The site on this DUF3253 domain-containing protein from Fodinicurvata posed a problem of mixed charge. Its helices and loops placed acidic and basic side chains among small nonpolar ones, so an antibody had to cover the surface while finding partners for the polar groups it buried.

Target sequence: MSREAPEPEKQNTALSEDGLDPLAETILELLRDAEPGKTITPTDAARTYAATRPEAKKSRELWRRYLPAARQQALFLARRGDITIYRRGVPQDPHAPVKGLIRLGLASPQS

Starting antibody Fv: VH: QVQLVESGGGLVKPGGSLRLSCAASGFRFSAKITTWIRQAPGQGLEWVSYIVGSRGTTYYADSVKGRFTISRDNAKNSLFLQMNSLRVEDTAVYYCARDYNWNGLDVWGQGTTVTVSS VL: DIQMTQSPSSLSASVGDRVTITCRASQSIGSDLNWYQQKPGKAPKLLIYAASSLQSGVPSRFSGSGSGTDFTLTISSLQPEDFATYYCQQTDWAVEITFGQGTRLEIK

Backbone model:
Amino acid sequence: MSREAPEPEKQNTALSEDGLDPLAETILELLRDAEPGKTITPTDAARTYAATRPEAKKSRELWRRYLPAARQQALFLARRGDITIYRRGVPQDPHAPVKGLIRLGLASPQS
Amino acid sequence: QVQLVESGGGLVKPGGSLRLSCAASGFRFSAKITTWIRQAPGQGLEWVSYIVGSRGTTYYADSVKGRFTISRDNAKNSLFLQMNSLRVEDTAVYYCARDYNWNGLDVWGQGTTVTVSS
Amino acid sequence: DIQMTQSPSSLSASVGDRVTITCRASQSIGSDLNWYQQKPGKAPKLLIYAASSLQSGVPSRFSGSGSGTDFTLTISSLQPEDFATYYCQQTDWAVEITFGQGTRLEIK
Repeated sequence: MSREAPEPEKQNTALSEDGLDPLAETILELLRDAEPGKTITPTDAARTYAATRPEAKKSRELWRRYLPAARQQALFLARRGDITIYRRGVPQDPHAPVKGLIRLGLASPQS
Repeated sequence: QVQLVESGGGLVKPGGSLRLSCAASGFRFSAKITTWIRQAPGQGLEWVSYIVGSRGTTYYADSVKGRFTISRDNAKNSLFLQMNSLRVEDTAVYYCARDYNWNGLDVWGQGTTVTVSS
Repeated sequence: DIQMTQSPSSLSASVGDRVTITCRASQSIGSDLNWYQQKPGKAPKLLIYAASSLQSGVPSRFSGSGSGTDFTLTISSLQPEDFATYYCQQTDWAVEITFGQGTRLEIK
């Protein structure tokens, strides 16, 4: 059970039905829509999400600002069992520190 | 097997309208970047428009802004380009294409031809 | 707007030659550059993404290099099937996508 969310702006109807962070939603959508067995990176999610933001017109590198949050959301999803984090093809324990370059894949339904 | 198939091209007079469609199979459009690219006869590739994210953020080339509208219907797994106020210089083969997570346009359709002439 | 300028506009080369095509961006785009091959009557095919990463299924004689504003596509040993027009494309998201004007490669 996670605690939330700062008070919503009065018009933030864009949140997912689970109250997921938009970056977490982006990760899951990219993975669910991918070809079977494909993985993505936190950078892929950060770039995709940044492209949807109004601020994108002001900075070519806006996506870099979302990288730490995308990585945090990937850990959150992995701890929830929705995704698996890989490093060099090896599944990582989402409850341990994960450093370096990672890839993200869908977990099995019961994981 | 991933595939994109365009349709809806044809001959139209200047000032007229056409709606192009692109149907995807083997993958879902929803969060991916999907794009219209055109190529006039004997010319290079010109980006027209793309749509990104599940909520459908859109971008347009200056040459088509205000005249063309990109849209996506996730239930039909289809991309559309509504072209209004067509001009002779809009004559081209129109391709739809997918960008897989900023790794380039890795899937293209065969294209549909739009001819704008009197 | 970012302009992409390719050089040369066309060239002829013999089978086995090393061929180099360049692409220059009007402002820095990091490594956000792709290369495409287009044969007559066909849609373009992605060769290289992120300046230097080879797309799956593309022969290893193709390679890309560069960052910032100057980028190069190299064919290490030209084959007869490499007759095509080559395009660079900036992929940095910056609200637009821009292609170079193309380089036509003719094989003797």

All structures and verdicts on binding came from computation, and none was checked by experiment. Residues were numbered sequentially along each chain, rather than by an antibody convention. Each candidate was made from, and compared with, the best design so far, called the reference.

## Candidate 1

Heavy-chain p.Lys32Leu was predicted to improve binding greatly. In CDR-H1, the lysine had only grazed target Leu30, Asp33 and Ala34. Leucine packed against Asp33 and hydrogen-bonded to it through its own backbone, while heavy-chain Arg28 and Ser30 gained backbone hydrogen bonds to the same residue. The shorter, uncharged side chain probably let the loop settle around the aspartate. This candidate became the reference.

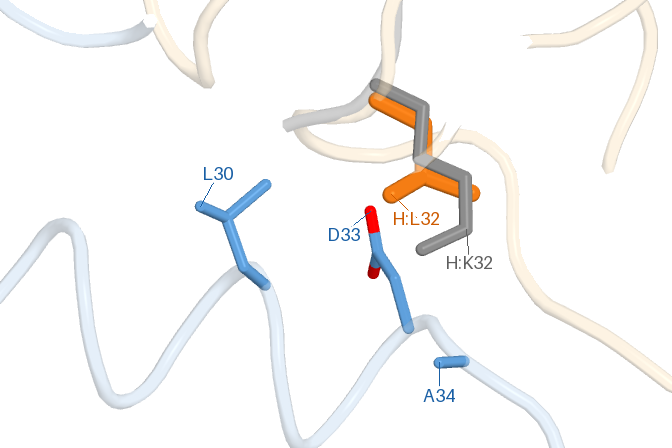
Heavy-chain p.Lys32Leu is shown with the old side chain in gray, the new one in orange, and target Leu30, Asp33 and Ala34 in blue. The close-ups each come from a single predicted structure, whose polar contacts are dashed; the description keeps to bonds found in a majority of the models.

## Candidate 2

Heavy-chain p.Asn101Tyr + p.Trp102Val + light-chain p.Asp32Asn scored about level with the reference, which was retained. In CDR-H3, position 101 switched from target Asp44 to Arg47. Val102 gave up tryptophan's contacts with target Arg47, Thr48 and Ala51, but packed against Thr43 and Asp44 and formed a backbone hydrogen bond to the latter. In CDR-L1, a hydrogen bond replaced the salt bridge to target Arg47. Gains and losses may have cancelled.

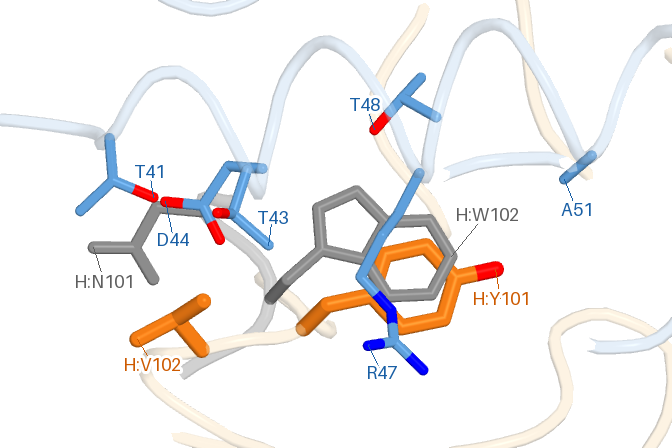
Heavy-chain p.Asn101Tyr + p.Trp102Val is shown near target Thr43, Asp44, Arg47, Thr48 and Ala51, with the old binder laid onto the new pose.

## Candidate 3

Light-chain p.Asp32Gln + p.Asp92Tyr outperformed the reference in silico and replaced it. The aspartates had formed salt bridges with target Arg47 and Arg60, respectively. Gln32 instead packed against Arg47 and hydrogen-bonded to it. In CDR-L3, Tyr92 lay against target Arg60 and Glu61 and hydrogen-bonded to Glu61. A neutral ring may suit these opposite charges better than a carboxylate, although neither mutation was tested alone.

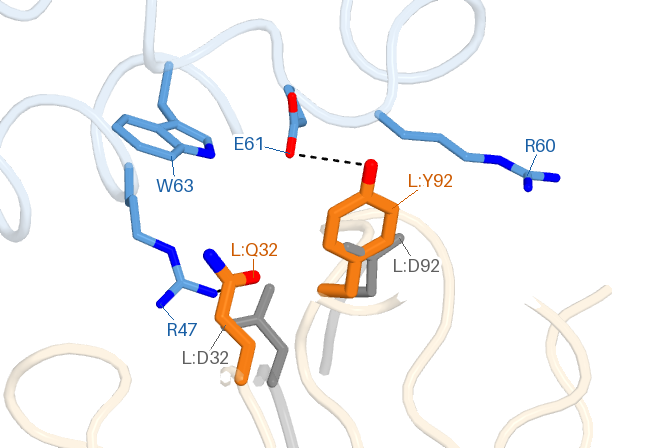
Light-chain p.Asp32Gln + p.Asp92Tyr is shown with target Arg47, Arg60 and Glu61.

## Candidate 4

Heavy-chain p.Gly53Ile was expected to hurt binding badly and was discarded. The CDR-H2 glycine had brushed target Thr52, whereas isoleucine found no stable contact. Heavy-chain Arg55 gained a salt bridge to target Glu29, but the backbone hydrogen bond from heavy-chain Leu32 to target Asp33 disappeared. The loop may have needed glycine's small size or backbone freedom.

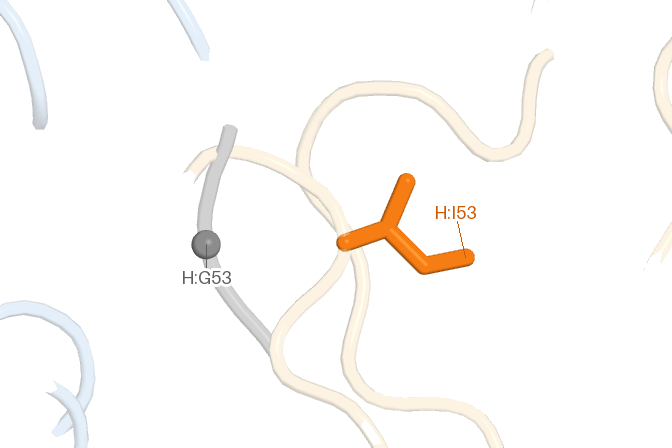
Heavy-chain p.Gly53Ile is shown with the old binder laid onto the new pose and no target residue close enough to draw.

## Candidate 5

Heavy-chain p.Gly53Ser + light-chain p.Val95Phe was far inferior by the score and was dropped. Serine, like glycine, only skimmed target Thr52. In CDR-L3, phenylalanine kept valine's contact with target Lys57 and added Ala56. These contacts did not explain the decline. A need for glycine fitted both substitutions at position 53, but the phenylalanine could also have contributed.

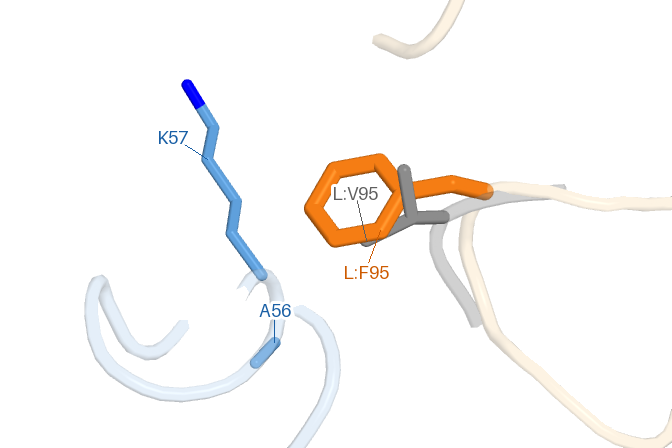
Light-chain p.Val95Phe is shown beside target Ala56 and Lys57.

## Candidate 6

Heavy-chain p.Ala31Leu + p.Asn101Thr + light-chain p.Tyr92Phe underperformed in silico, leaving the reference in place. Leu31 extended alanine's packing from target Glu29 to Leu30 and Thr48, and Thr101 added target Ile40 to its Asp44 contact. Phe92, lacking a hydroxyl, lost the hydrogen bond to target Glu61. Heavy-chain Ser30 and Leu32 lost their backbone bonds to target Asp33, and heavy-chain Ser54 its bond to Glu29. Added packing apparently could not repay the polar losses.

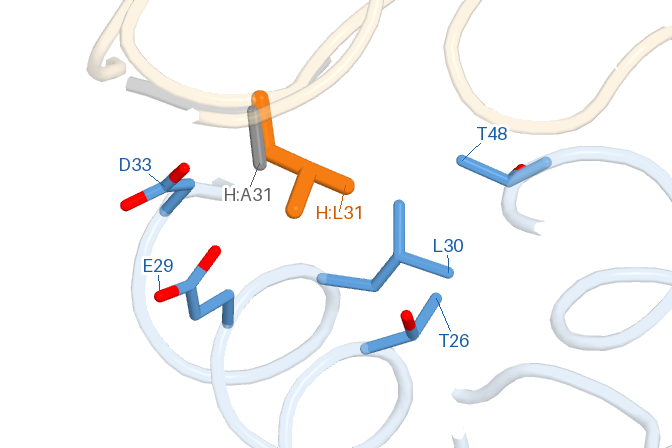
Heavy-chain p.Ala31Leu is shown among target Glu29, Leu30, Asp33 and Thr48.

## Candidate 7

Heavy-chain p.Phe27Tyr + p.Ala31His + p.Val52Ser was predicted to impair binding severely and was set aside. In the reference, Ala31 had rested against target Glu29 and made a backbone hydrogen bond to Asp33, while Phe27 and Val52 had been marginal contacts. The candidate could not be placed reliably on the target, so its contacts were unknown and no single mutation could be blamed.

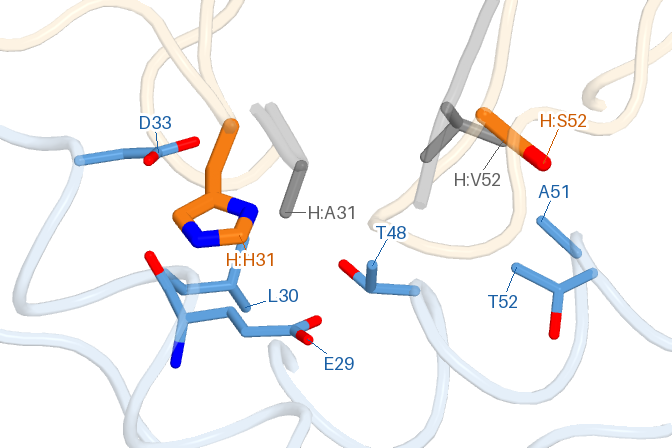
Heavy-chain p.Ala31His + p.Val52Ser is shown laid onto the earlier design's pose, near target Glu29, Asp33, Thr48, Ala51 and Thr52.

## Candidate 8

Heavy-chain p.Val52Ile left predicted binding essentially unchanged and was not adopted. Valine in CDR-H2 had scarcely reached target Thr48, Ala51 and Thr52. Isoleucine, a carbon longer, packed against Thr48 and Ala51. That chemistry matched the methyl-bearing patch, but the closer fit alone brought no clear advantage.

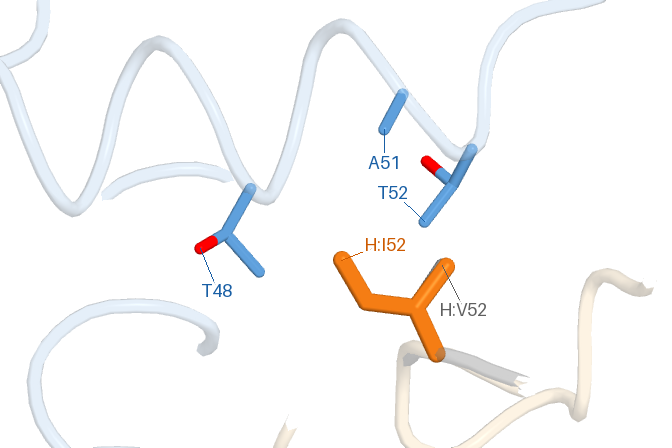
Heavy-chain p.Val52Ile is shown facing target Thr48, Ala51 and Thr52.

## Candidate 9

Heavy-chain p.Ser30Arg was expected to hurt binding, and the reference stood. Serine had hydrogen-bonded to target Asp33 through both side chain and backbone. Arginine replaced those bonds with packing and a salt bridge, and heavy-chain Leu32 lost its backbone bond as well. Close hydrogen bonding thus seemed to matter more here than complementary charge.

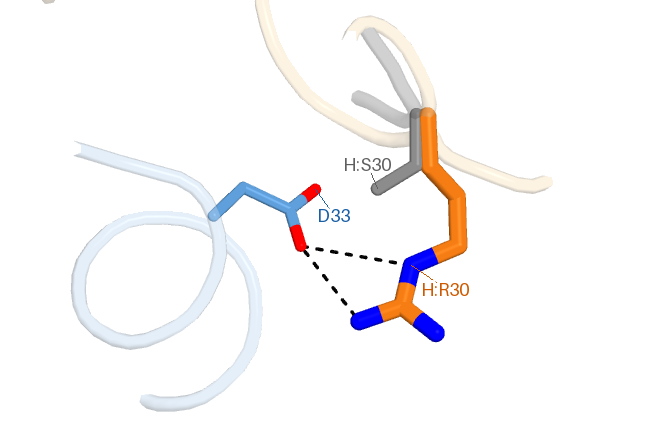
Heavy-chain p.Ser30Arg is shown next to target Asp33.

## Candidate 10

Heavy-chain p.Phe27Asn + p.Ser54Lys + p.Arg98Lys underperformed by a wide margin in silico and was rejected. Asn27 hydrogen-bonded to the backbone of target Asp33, which phenylalanine had only grazed, but heavy-chain Arg28 and Leu32 lost their backbone bonds to that residue. Lys54 traded serine's hydrogen bond to target Glu29 for packing there and a salt bridge to Glu25. In CDR-H3, Lys98 did not maintain arginine's salt bridge to target Glu35, despite its equal charge. Any of these losses could have contributed.

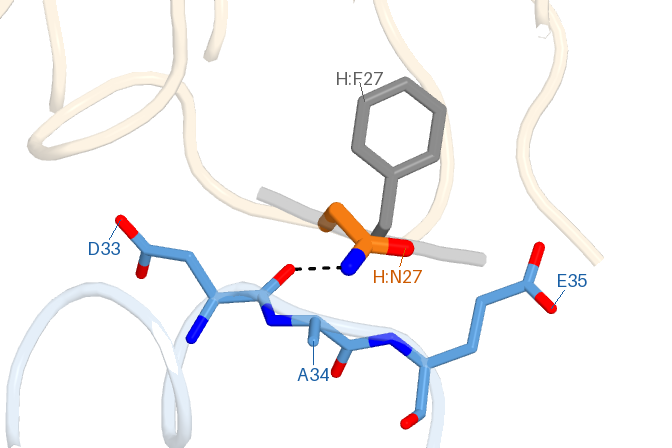
Heavy-chain p.Phe27Asn is shown with target Asp33, Ala34 and Glu35.

## Candidate 11

Heavy-chain p.Ile33Leu + p.Val52Ile + light-chain p.Gln32Asp was superior by the score and became the reference. Heavy-chain position 33 made no lasting target contact with either side chain. Ile52 again packed against target Thr48 and Ala51, light-chain Asp32 restored the salt bridge to target Arg47, and light-chain Val95 gained contact with target Ala56. Because Ile52 alone had been neutral, the gain presumably required at least one of the other mutations.

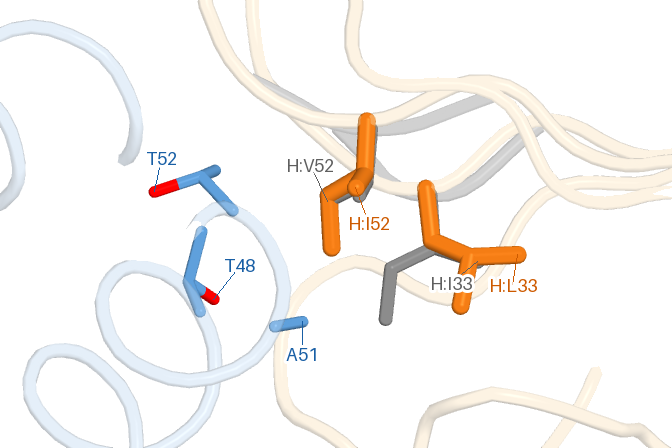
Heavy-chain p.Ile33Leu + p.Val52Ile is shown with target Thr48, Ala51 and Thr52.

## Candidate 12

Heavy-chain p.Arg98Asn + light-chain p.Thr91Arg was predicted to impair binding sharply and was not kept. Asn98 escaped the like charge of target Lys38 but forfeited the salt bridge to Glu35. In CDR-L3, threonine's backbone hydrogen bond to target Arg47 gave way to an arginine close to that positive residue. Heavy-chain Leu32 also lost its bond to target Asp33. Both lost attraction and new repulsion were plausible causes.

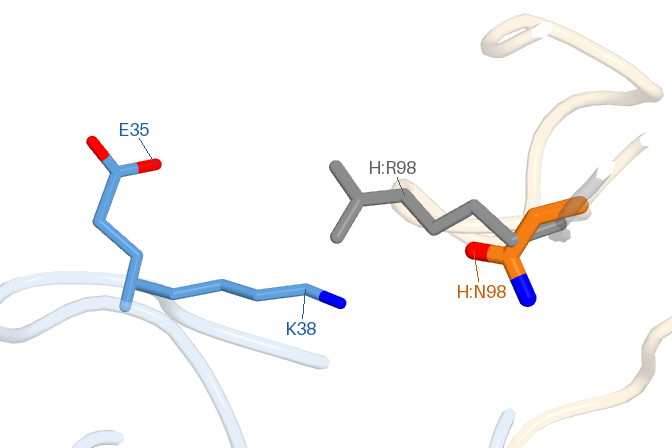
Heavy-chain p.Arg98Asn is shown near target Glu35 and Lys38.

## Candidate 13

Heavy-chain p.Phe29Leu + p.Asn101Thr made no appreciable difference in silico, so the reference remained. Position 29 stayed at the fringe of target Asp33. Thr101 again added target Ile40 to its Asp44 contact. Heavy-chain Tyr100 gained packing and a hydrogen bond at target Leu30, while heavy-chain Trp102 lost contact with Asp44. The exchange appeared even, suggesting that Thr101 had not driven the decline in candidate 6.

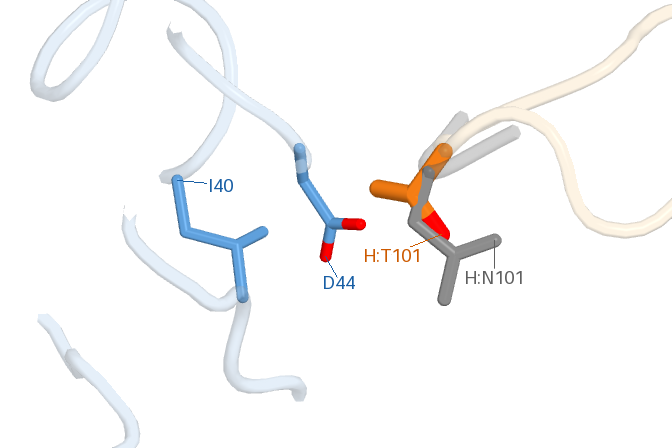
Heavy-chain p.Asn101Thr is shown beside target Ile40 and Asp44.

## Candidate 14

Heavy-chain p.Phe27Tyr + p.Ile52Val + light-chain p.Tyr92Arg was markedly inferior by the score and was abandoned. Tyr27 remained as peripheral as phenylalanine, and Val52 withdrew from target Thr48 and Ala51. Arg92 formed a salt bridge to target Glu61, but lost tyrosine's packing against Arg60 and approached the like charge of Arg64. A cation may have been ill suited to this arginine-rich stretch, though its effect was not isolated.

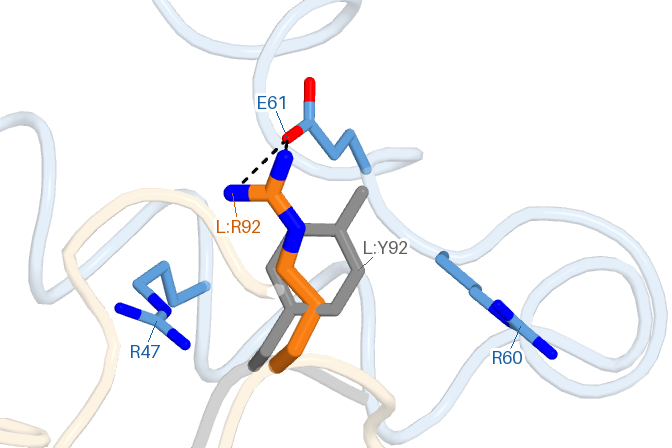
Light-chain p.Tyr92Arg is shown with target Arg47, Arg60 and Glu61.

## Candidate 15

Light-chain p.Gln27Phe + p.Trp93Gln was expected neither to help nor to hurt, and the reference was kept. In CDR-L1, Phe27 replaced a hydrogen bond to target Arg60 with packing. In CDR-L3, Gln93 still touched Arg60 but lost tryptophan's contact with target Lys57 and its hydrogen bond to the Ala56 backbone. New contacts may have compensated, including heavy-chain Tyr59 against target Lys57 and a salt bridge from heavy-chain Arg55 to target Glu25.

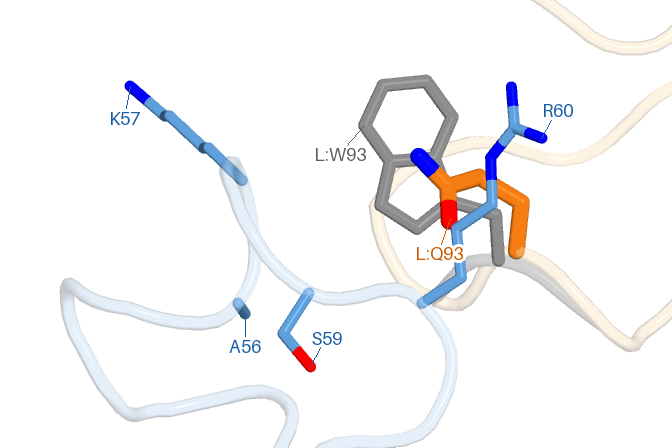
Light-chain p.Trp93Gln is shown with target Ala56, Lys57 and Arg60.

## Final design and site preferences

Candidate 11 was the best overall, with a confidently modelled interface and far better predicted binding than the starting antibody. It carried heavy-chain p.Lys32Leu + p.Ile33Leu + p.Val52Ile + light-chain p.Asp92Tyr.

Final sequence: VH: QVQLVESGGGLVKPGGSLRLSCAASGFRFSALLTTWIRQAPGQGLEWVSYIIGSRGTTYYADSVKGRFTISRDNAKNSLFLQMNSLRVEDTAVYYCARDYNWNGLDVWGQGTTVTVSS VL: DIQMTQSPSSLSASVGDRVTITCRASQSIGSDLNWYQQKPGKAPKLLIYAASSLQSGVPSRFSGSGSGTDFTLTISSLQPEDFATYYCQQTYWAVEITFGQGTRLEIK

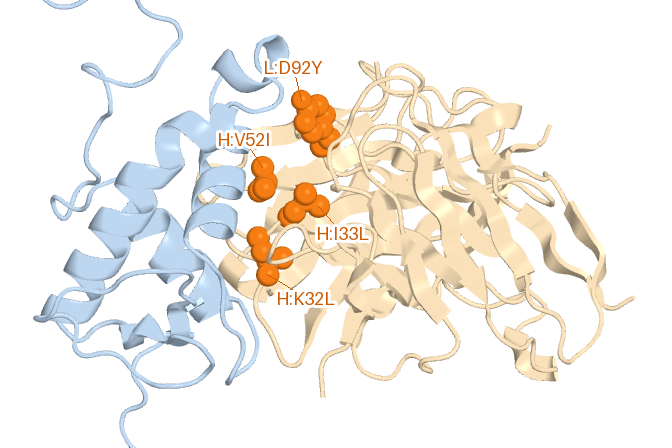
The whole final complex is shown with the target in pale blue, the binder in pale orange, and side chains that differ from the start as orange spheres.

Above all, the predictions favored a CDR-H1 loop hydrogen-bonded around target Asp33, with small residues at heavy-chain positions 30 and 31 and leucine at 32. Every candidate seen to lose the Leu32 backbone bond fared worse. Glycine was preferred at heavy-chain position 53.

With less certainty, because the mutations came in groups, they favored heavy-chain Arg98 opposite target Glu35, heavy-chain Phe27 left intact, and light-chain Tyr92 across target Arg60 and Glu61. Target Arg47 accepted an acid or an amide at light-chain position 32. Heavy-chain Ile52 and Trp102 covered target Thr48 and Ala51 with nonpolar surface, although heavy-chain positions 101 and 102 and light-chain positions 27 and 93 tolerated combined changes.

The predictions argued against enlarging heavy-chain position 53, placing cations near the target's arginines, and giving up the hydrogen bonds around target Asp33 for a salt bridge or extra packing.